The target, a helix-turn-helix transcriptional regulator from Bacteroidota: MSLSKSPLELYIIEAVKNKRKKLKKSQEDIAKVLGVTVGYIGQIESKKLKSMYSYNQLNELAKYFKCSPKDFMPEEPVEE

The starting antibody Fv: VH: DVQLQESGPSLVKPSQTLSLTCSVTGDSISSNDWSWIRKFPGNRLEYMGYVDKKGDTVYNPSLKSRISITRDTSKNQYYLDLNSVTTEDTATYYCANLEDDYWGQGTLVTVSA VL: DIVLTQSPATLSVTPGNSVSLSCRASQSVRYYLHWYQQKSHESPRLLIKYVLVRESGIPSRFRGRGRGTRFRLSINSVETEDFGMYFCQQEITDIVTFGGGTKLEIK

Structure prediction before any mutation:
């Protein structure tokens, strides 16, 4: 069974999740920031579903977390 | 903050059913997957199974028909029943949400005549 | 079942030195490999998820690498709080499995 997220996508999702948890924010909190449902954030954080943050959404989250959008990216390319 | 707490007997006799409760606070159990994991003497960890958001279960084949994981969403609790235990089931039992790395403190269950 | 073999079983190190812990999978787990730390009388704690991602609060001296069947956890300049058990865990199957662990102890 093939999982739906790439290694790069998993990295970015976990980086965002770590920022959210460090600030003690819920999935609902970032859903409000992005103007989406909490269910959509849950889909993004699922390894089995294809939903993913857009570049613009990552930029909005970086503003919310007061960090750089590049803080969600690995330092080096991720190999398959 | 999400917290998990195991409760149940610390001593169970062979051939009996080991029954444990995990009480969850800070999140609804219907919004996540919830697992049971045990650590044997000698530090070996074994994943026993989980109950998902829909209430469906997946079990380790090594435990087959001996294991049952159930939940009560109104009490925000989920449960482990392990039938026909032997001394080889002596372990520290953890409830956990692996996705978000939430673990109970663990409860030692000794199976002894 | 996917078997994870960790080596060495015990690793003795003087604080300040660096170590590397090995995890080998019996078949490919791609990048669905995680590392946990467990200190005495505590629950396991996730250190690194998906080979590379340090969890919140994990110091940068912890680094993971590998893919497929061969993985390593590096700890640069070991500190006294780092002593304890380390487990790898695969998540490519619904029933996850853990490695047998490496005990990191003071030399």
């Amino acid at each position: 069974m093939s999982l739906s997220k790439s290694p790069l996508e998993l990295y970015i999702i976990e980086a965002v999740k770590n920022k959210r948890k460090k600030l003690k924010k819920s999935q609902e909190d970032i859903a409000k920031v992005l103007g989406v449902t909490v269910g959509y954030i849950g889909q993004i954080e699922s390894k089995k579903l294809k939903s993913m943050y857009s570049y613009n959404q990552l930029n909005e989250l970086a503003k919310y977390f007061k960090c750089s959008p590049k803080d969600f990216m690995p330092e080096e390319p991720v190999e398959e | 903050d999400v917290q998990l707490q195991e409760s149940g007997p610390s001593l169970v006799k062979p051939s009996q059913t080991l029954s444990l409760t995990c009480s969850v606070t800070g999140d609804s159990i219907s919004s996540n997957d919830w697992s049971w994991i045990r650590k044997f003497p000698g530090n070996r960890l074994e994943y026993m199974g989980y109950v998902d958001k829909k209430g469906d279960t997946v079990y380790n084949p090594s435990l087959k028909s001996r294991i049952s994981i159930t939940r009560d969403t109104s009490k925000n609790q989920y449960y482990l029943d392990l039938n026909s235990v032997t001394t080889e089931d002596t372990a520290t039992y953890y409830c956990a949400n692996l996705e978000d790395d939430y673990w109970g403190q663990g409860t030692l269950v000794t199976v002894s005549a | 079942d996917i078997v994870l073999t960790q080596s060495p079983a015990t690793l003795s190190v003087t604080p300040g030195n660096s170590v590397s812990l090995s995890c080998r999978a019996s078949q490919s787990v791609r990048y669905y490999l995680h590392w946990y730390q467990q200190k005495s009388h505590e629950s396991p704690r996730l250190l690194i998820k998906y080979v590379l991602v340090r969890e919140s609060g994990i110091p940068s001296r912890f680094r993971g690498r590998g893919r497929g069947t061969r993985f390593r956890l590096s700890i640069n300049s070991v500190e006294t709080e780092d002593f304890g058990m380390y487990f790898c865990q695969q998540e490519i199957t619904d029933i996850v499995t853990f490695g047998g662990g490496t005990k990191l102890e003071i030399k």

The site was a helical face of the target carrying Pro7, Leu10, Tyr11, Glu14, Lys17, Asn18 and Lys21, bordered by loops bearing Leu3, Lys47, Lys48, Val78 and Glu79. Light CDR1 and CDR2 covered its hydrophobic part, while acidic residues in both CDR3 loops met the lysines. Numbering is sequential along each chain, and antibody residues are marked heavy or light. Every structure and binding effect here was computed, and none was measured. Each mutant was made from the template, the best design up to that point.

The first mutant had glutamine in place of light Glu91, and the predicted effect was neutral. Glutamine kept the backbone hydrogen bond to target Lys47 but gave up the salt bridge and packing, while light Tyr31 picked up target Glu80. The charge pair therefore seemed dispensable in this setting. The starting design remained the template.

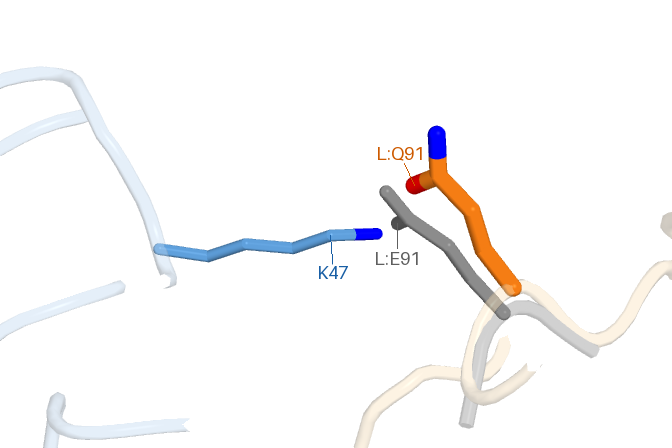
Glutamine (orange) in place of light Glu91 (gray), with target Lys47 in blue. Only one of the repeated predictions is pictured each time, with dashes for its possible hydrogen bonds; the discussion ignores those that don't recur across predictions.

Leucine in place of light Arg54, with aspartate in place of light Glu91, came out ahead in the prediction. Leucine preserved the backbone hydrogen bond to target Asn18. The shorter acid no longer lay against target Lys47 but held both its salt bridge and its backbone bond. Elsewhere, light Glu55 settled against target Glu14 and hydrogen-bonded to Asn18, and light Tyr31 reached target Val78. A better-seated light CDR2 may explain the gain, though neither replacement could be credited alone. Both entered the template.

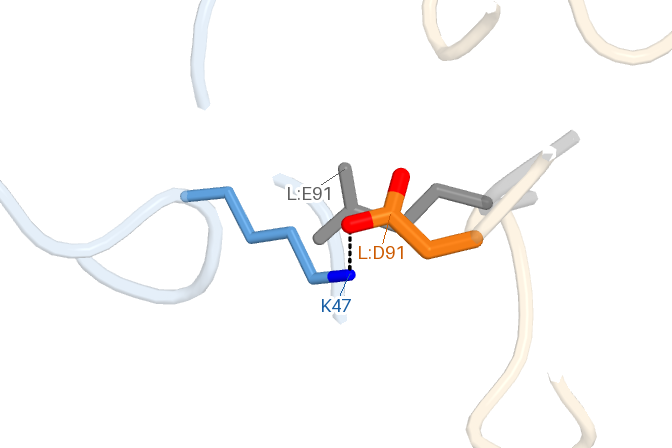
Aspartate in place of light Glu91, beside target Lys47.

Phenylalanine in place of light Leu52 and glutamine in place of light Asp94 gave a large predicted loss. The ring met the same target residues as leucine, Tyr11 and Val78, but light Tyr31 lost its hold on Val78, perhaps through crowding. Glutamine surrendered the salt bridge to target Lys48 and found no lasting partner. Either change could have been responsible, and neither was kept.

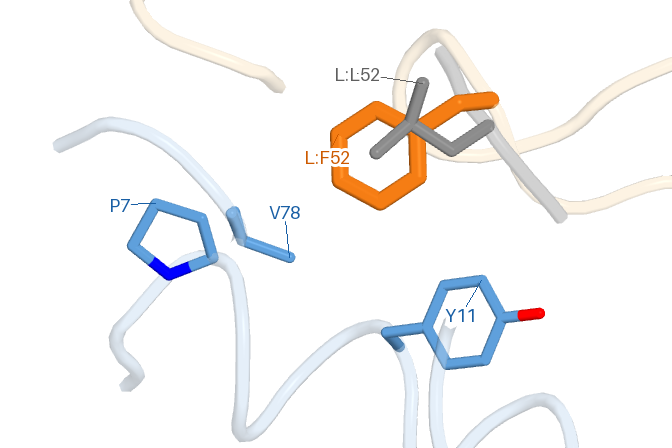
Phenylalanine in place of light Leu52, among target Pro7, Tyr11 and Val78.

With phenylalanine in place of light Tyr32, the prediction was essentially unchanged. Both rings rested on target Leu3, Leu10 and Lys47, suggesting that the hydroxyl added little. The template retained tyrosine.

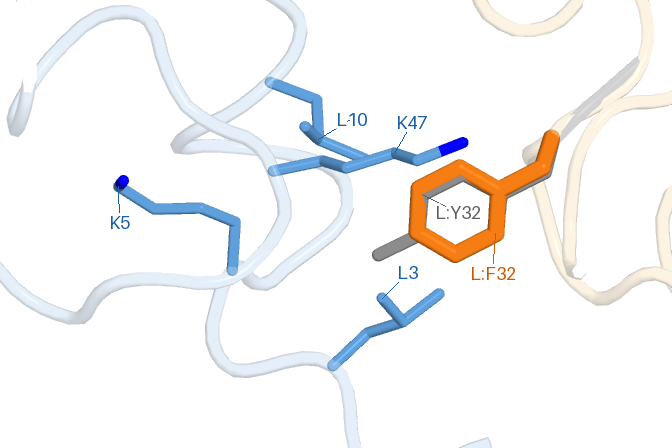
Phenylalanine in place of light Tyr32, with target Leu3, Lys5, Leu10 and Lys47.

The next mutant combined valine in place of heavy Ile29, aspartate in place of heavy Glu99 and glutamine in place of light Glu55, and the predicted effect was positive. Light Glu55 had held its negative charge close to target Glu14. Glutamine only grazed Glu14 and Asn18, so relief of that repulsion plausibly outweighed the lost hydrogen bond to Asn18. Heavy Asp99 kept the backbone bond to target Lys17 without the salt bridge, heavy position 29 had no stable target contact either way, and light Asp94 gained contact with target Met1. The contributions could not be separated, and all three replacements were carried forward.

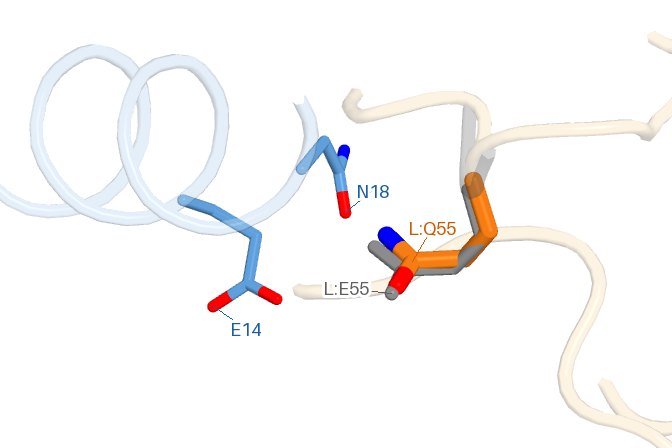
Glutamine in place of light Glu55, near target Glu14 and Asn18.

Glutamate in place of light Tyr32 came out behind in the prediction. It formed a salt bridge with target Lys47 but abandoned the ring's packing against Leu3, Leu10 and Lys47. Contacts from light Arg67 to target Glu80 and light Asp94 to target Met1 also disappeared. Since phenylalanine had been tolerated, this position apparently needed a broad nonpolar surface more than a charge partner. Tyrosine stayed.

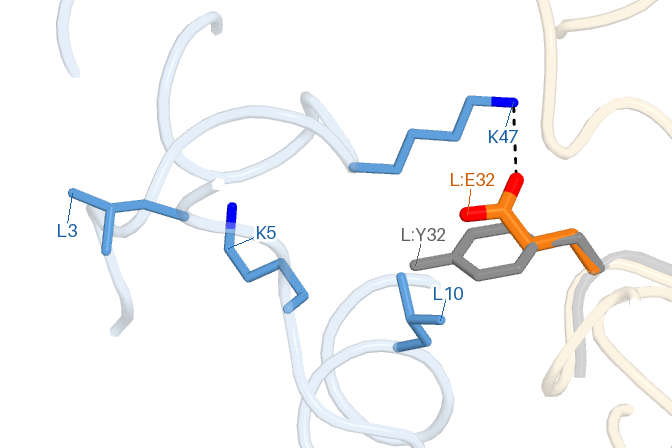
Glutamate in place of light Tyr32, with target Leu3, Lys5, Leu10 and Lys47.

For phenylalanine in place of light Leu54 together with leucine in place of light Ile92, the predicted effect was strongly negative. The backbone bond from light position 54 to target Asn18 survived, and light Leu92 sat more fully against target Met1 and Leu3 than isoleucine had, although light Asp94 lost Met1. These contacts did not explain so large a loss. The pair was discarded.

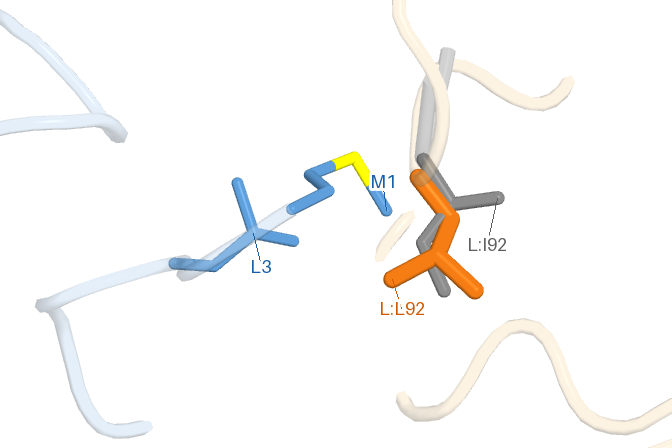
Leucine in place of light Ile92, beside target Met1 and Leu3.

Asparagine in place of heavy Asp100 and threonine in place of light Val53 produced a predicted loss. Asparagine kept the backbone bond to target Lys21 but reduced the salt bridge with Lys17 to a hydrogen bond. Threonine touched target Tyr11 and Glu14 as valine had, with a hydroxyl where a methyl group had been. Weaker charge attraction or the cost of burying a polar group could account for the result. The template was unchanged.

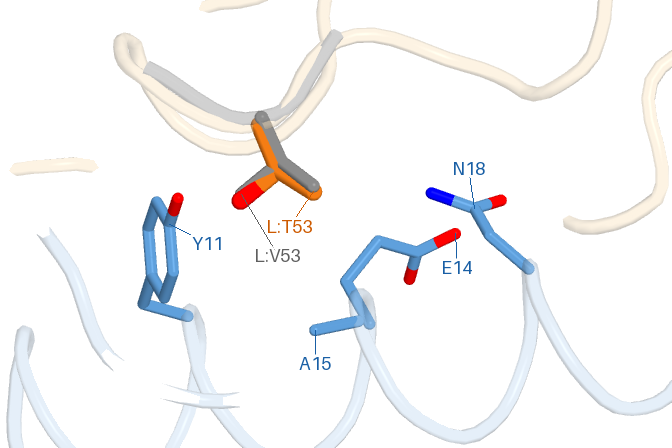
Threonine in place of light Val53, facing target Tyr11, Glu14, Ala15 and Asn18.

Asparagine in place of light Ser56 produced a predicted gain. Serine had scarcely reached target Asn18 and Lys22, whereas the longer amide lay against both and hydrogen-bonded to the Asn18 backbone. Light Arg67 also gained packing against target Glu79. Here the gain belonged to a single replacement, probably through its extra reach along a polar stretch of helix, and this mutant became the template.

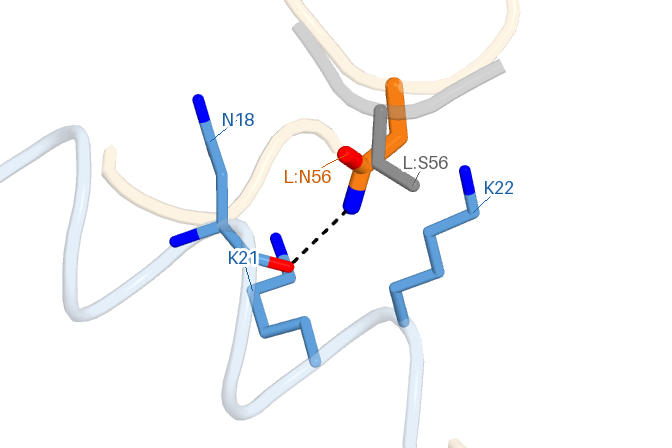
Asparagine in place of light Ser56, with target Asn18, Lys21 and Lys22.

A mutant with leucine in place of light Gln55 and glutamate in place of light Asp91 came out far behind in the prediction. Leucine merely brushed target Asn18, and neighbouring light Asn56 lost target Lys22. Glutamate kept the salt bridge to target Lys47 and leaned against it, but lost the backbone bond. A new hydrogen bond from light Tyr32 to the backbone of target Lys5 evidently did not compensate. Leucine may have suited its polar surroundings poorly, or the longer acid may have shifted its loop. Neither was adopted.

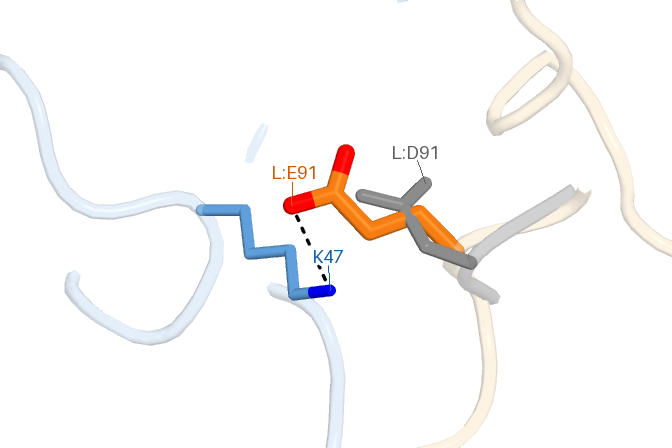
Glutamate in place of light Asp91, beside target Lys47.

Asparagine in place of heavy Asp99, proline in place of light Tyr31 and glutamate in place of light Leu52 together had a negative predicted effect. In the template, the tyrosine spanned target Pro7, Val78 and Glu79 and bonded to the Glu79 backbone. Proline reached only Pro7, although light Arg30 took over that bond and light Gln55 gained one to target Glu14. Heavy Asn99 still bonded to target Lys17, and light Glu52 still met target Tyr11. Lost aromatic coverage and a charge placed against Tyr11 were both plausible costs, and the template stood.

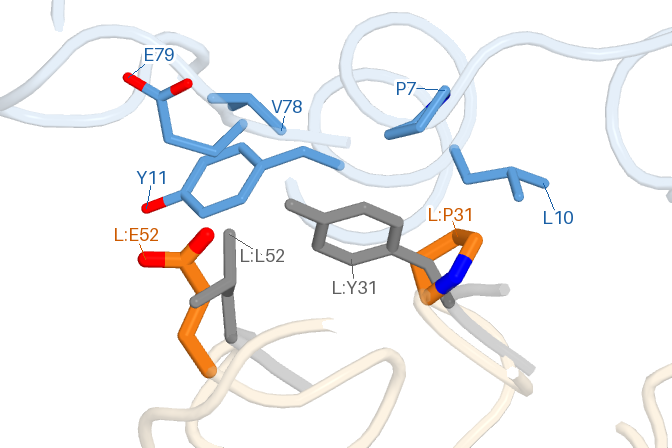
Proline in place of light Tyr31 and glutamate in place of light Leu52, with target Pro7, Leu10, Tyr11, Val78 and Glu79.

With tyrosine in place of heavy Asp100 and arginine in place of light Tyr50, the predicted loss was large. Heavy Tyr100 lay against target Lys21 but forfeited the backbone bond to it and the salt bridge to Lys17. Heavy Asp99 exchanged its own backbone bond to Lys17 for a salt bridge. Arginine stayed on target Leu10 and paired with Glu14. The new charge pairs apparently could not make up for what was removed, and both replacements were dropped.

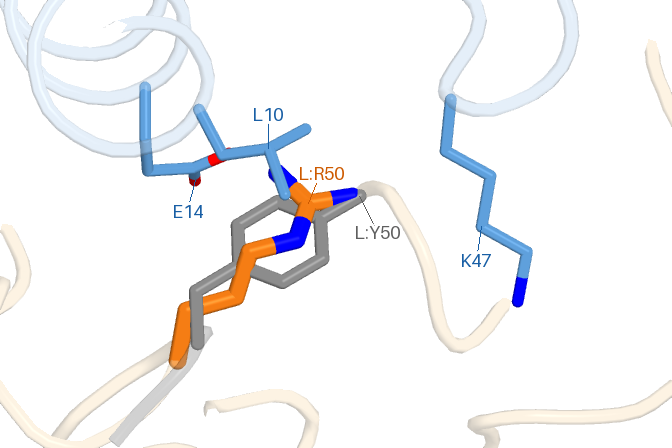
Arginine in place of light Tyr50, among target Leu10, Glu14 and Lys47.

Serine in place of light Tyr50, paired with isoleucine in place of light Leu52, came out far behind in the prediction. Isoleucine maintained contact with target Tyr11, but serine hardly reached Leu10. Uncovering that leucine seemed the likelier cause, though isoleucine's different branching could have contributed. The template kept its own residues.

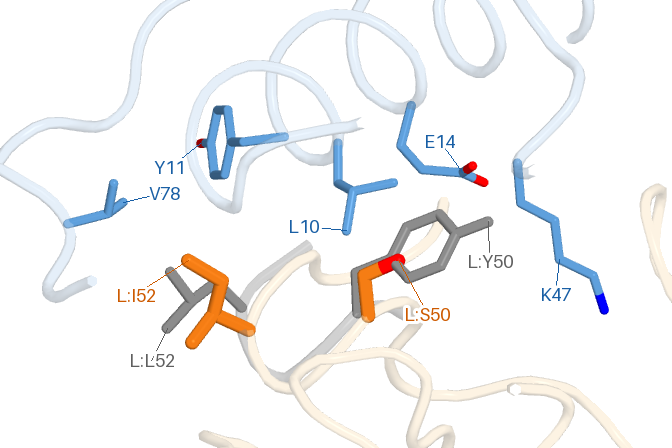
Serine in place of light Tyr50 and isoleucine in place of light Leu52, with target Leu10, Tyr11, Glu14, Lys47 and Val78.

Arginine in place of light Leu54 and serine in place of light Asn56 restored two starting residues, and the predicted effect was negative. Arginine made the same backbone bond to target Asn18 as leucine. Serine lost asparagine's hydrogen bond and its close fit against target Asn18 and Lys22, consistent with the earlier single replacement there. Neither reversion was retained.

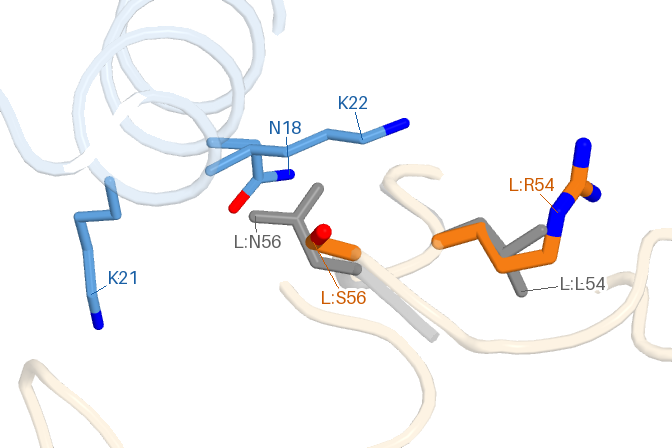
Arginine in place of light Leu54 and serine in place of light Asn56, near target Asn18, Lys21 and Lys22.

Glutamate in place of heavy Asp99, serine in place of heavy Asp100 and asparagine in place of light Tyr50 added up to a predicted loss. Heavy Glu99 took over the salt bridge to target Lys17 and the backbone bond to Lys21, which heavy Ser100 only skimmed, and light Gln55 bonded to target Glu14. Light Asn50, however, made little contact with target Leu10. With the heavy-chain contacts partly rescued, the missing ring was again a reasonable suspect. This mutant was set aside.

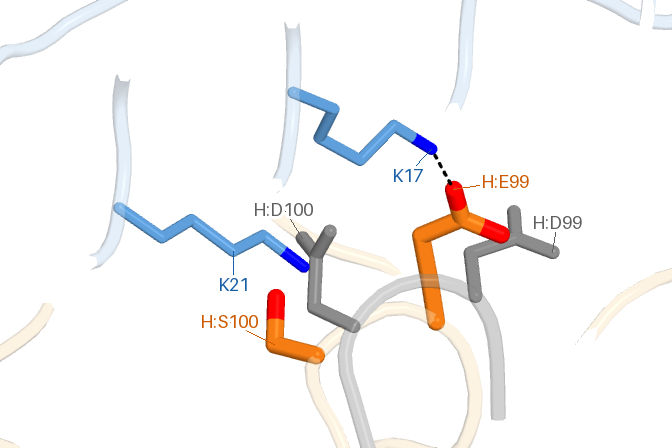
Glutamate in place of heavy Asp99 and serine in place of heavy Asp100, with target Lys17 and Lys21.

The best design was thus the template carrying heavy Val29 and Asp99 with light Leu54, Gln55, Asn56 and Asp91. It came out far ahead of the start in the prediction, and its interface was modelled with confidence.

Its sequence: VH: DVQLQESGPSLVKPSQTLSLTCSVTGDSVSSNDWSWIRKFPGNRLEYMGYVDKKGDTVYNPSLKSRISITRDTSKNQYYLDLNSVTTEDTATYYCANLDDDYWGQGTLVTVSA VL: DIVLTQSPATLSVTPGNSVSLSCRASQSVRYYLHWYQQKSHESPRLLIKYVLVLQNGIPSRFRGRGRGTRFRLSINSVETEDFGMYFCQQDITDIVTFGGGTKLEIK

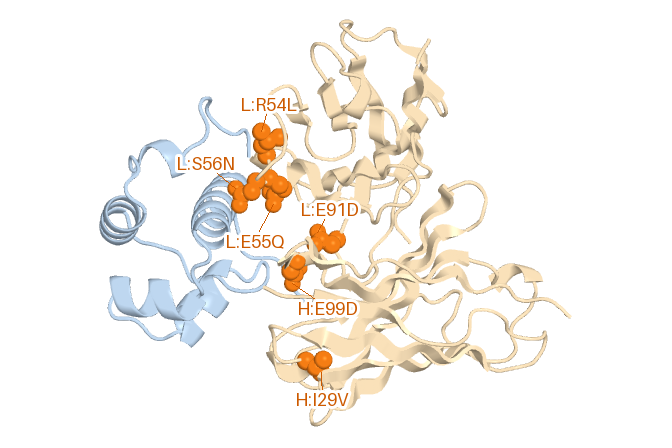
The whole final complex, with the target in pale blue, the antibody in pale orange and side chains that differ from the start as orange spheres.

For this target, the predictions favored a nonpolar centre: aromatic rings at light 31, 32 and 50 over target Pro7, Leu3 and Leu10, and modest aliphatic side chains at light 52 and 53 against target Tyr11. Of these, only light 32 was varied alone, and it accepted either tyrosine or phenylalanine. Around that centre they favored aspartates at heavy 100, light 91 and light 94, facing target Lys17, Lys47 and Lys48 respectively, although a neutral amide was tolerated at light 91. Light Lys49, never varied, supplied the partner for target Glu14. Along the polar end of the helix, the clearest preference was for asparagine at light 56, with leucine at light 54 and uncharged glutamine at light 55 supported only in combinations.

The designs to avoid, by these predictions, were those that stripped away a central ring, put phenylalanine at light 52 or 54, or removed the acid at heavy 100 or light 94, bearing in mind that most such changes came with others. In no mutant did a new salt bridge make up for a lost aromatic ring.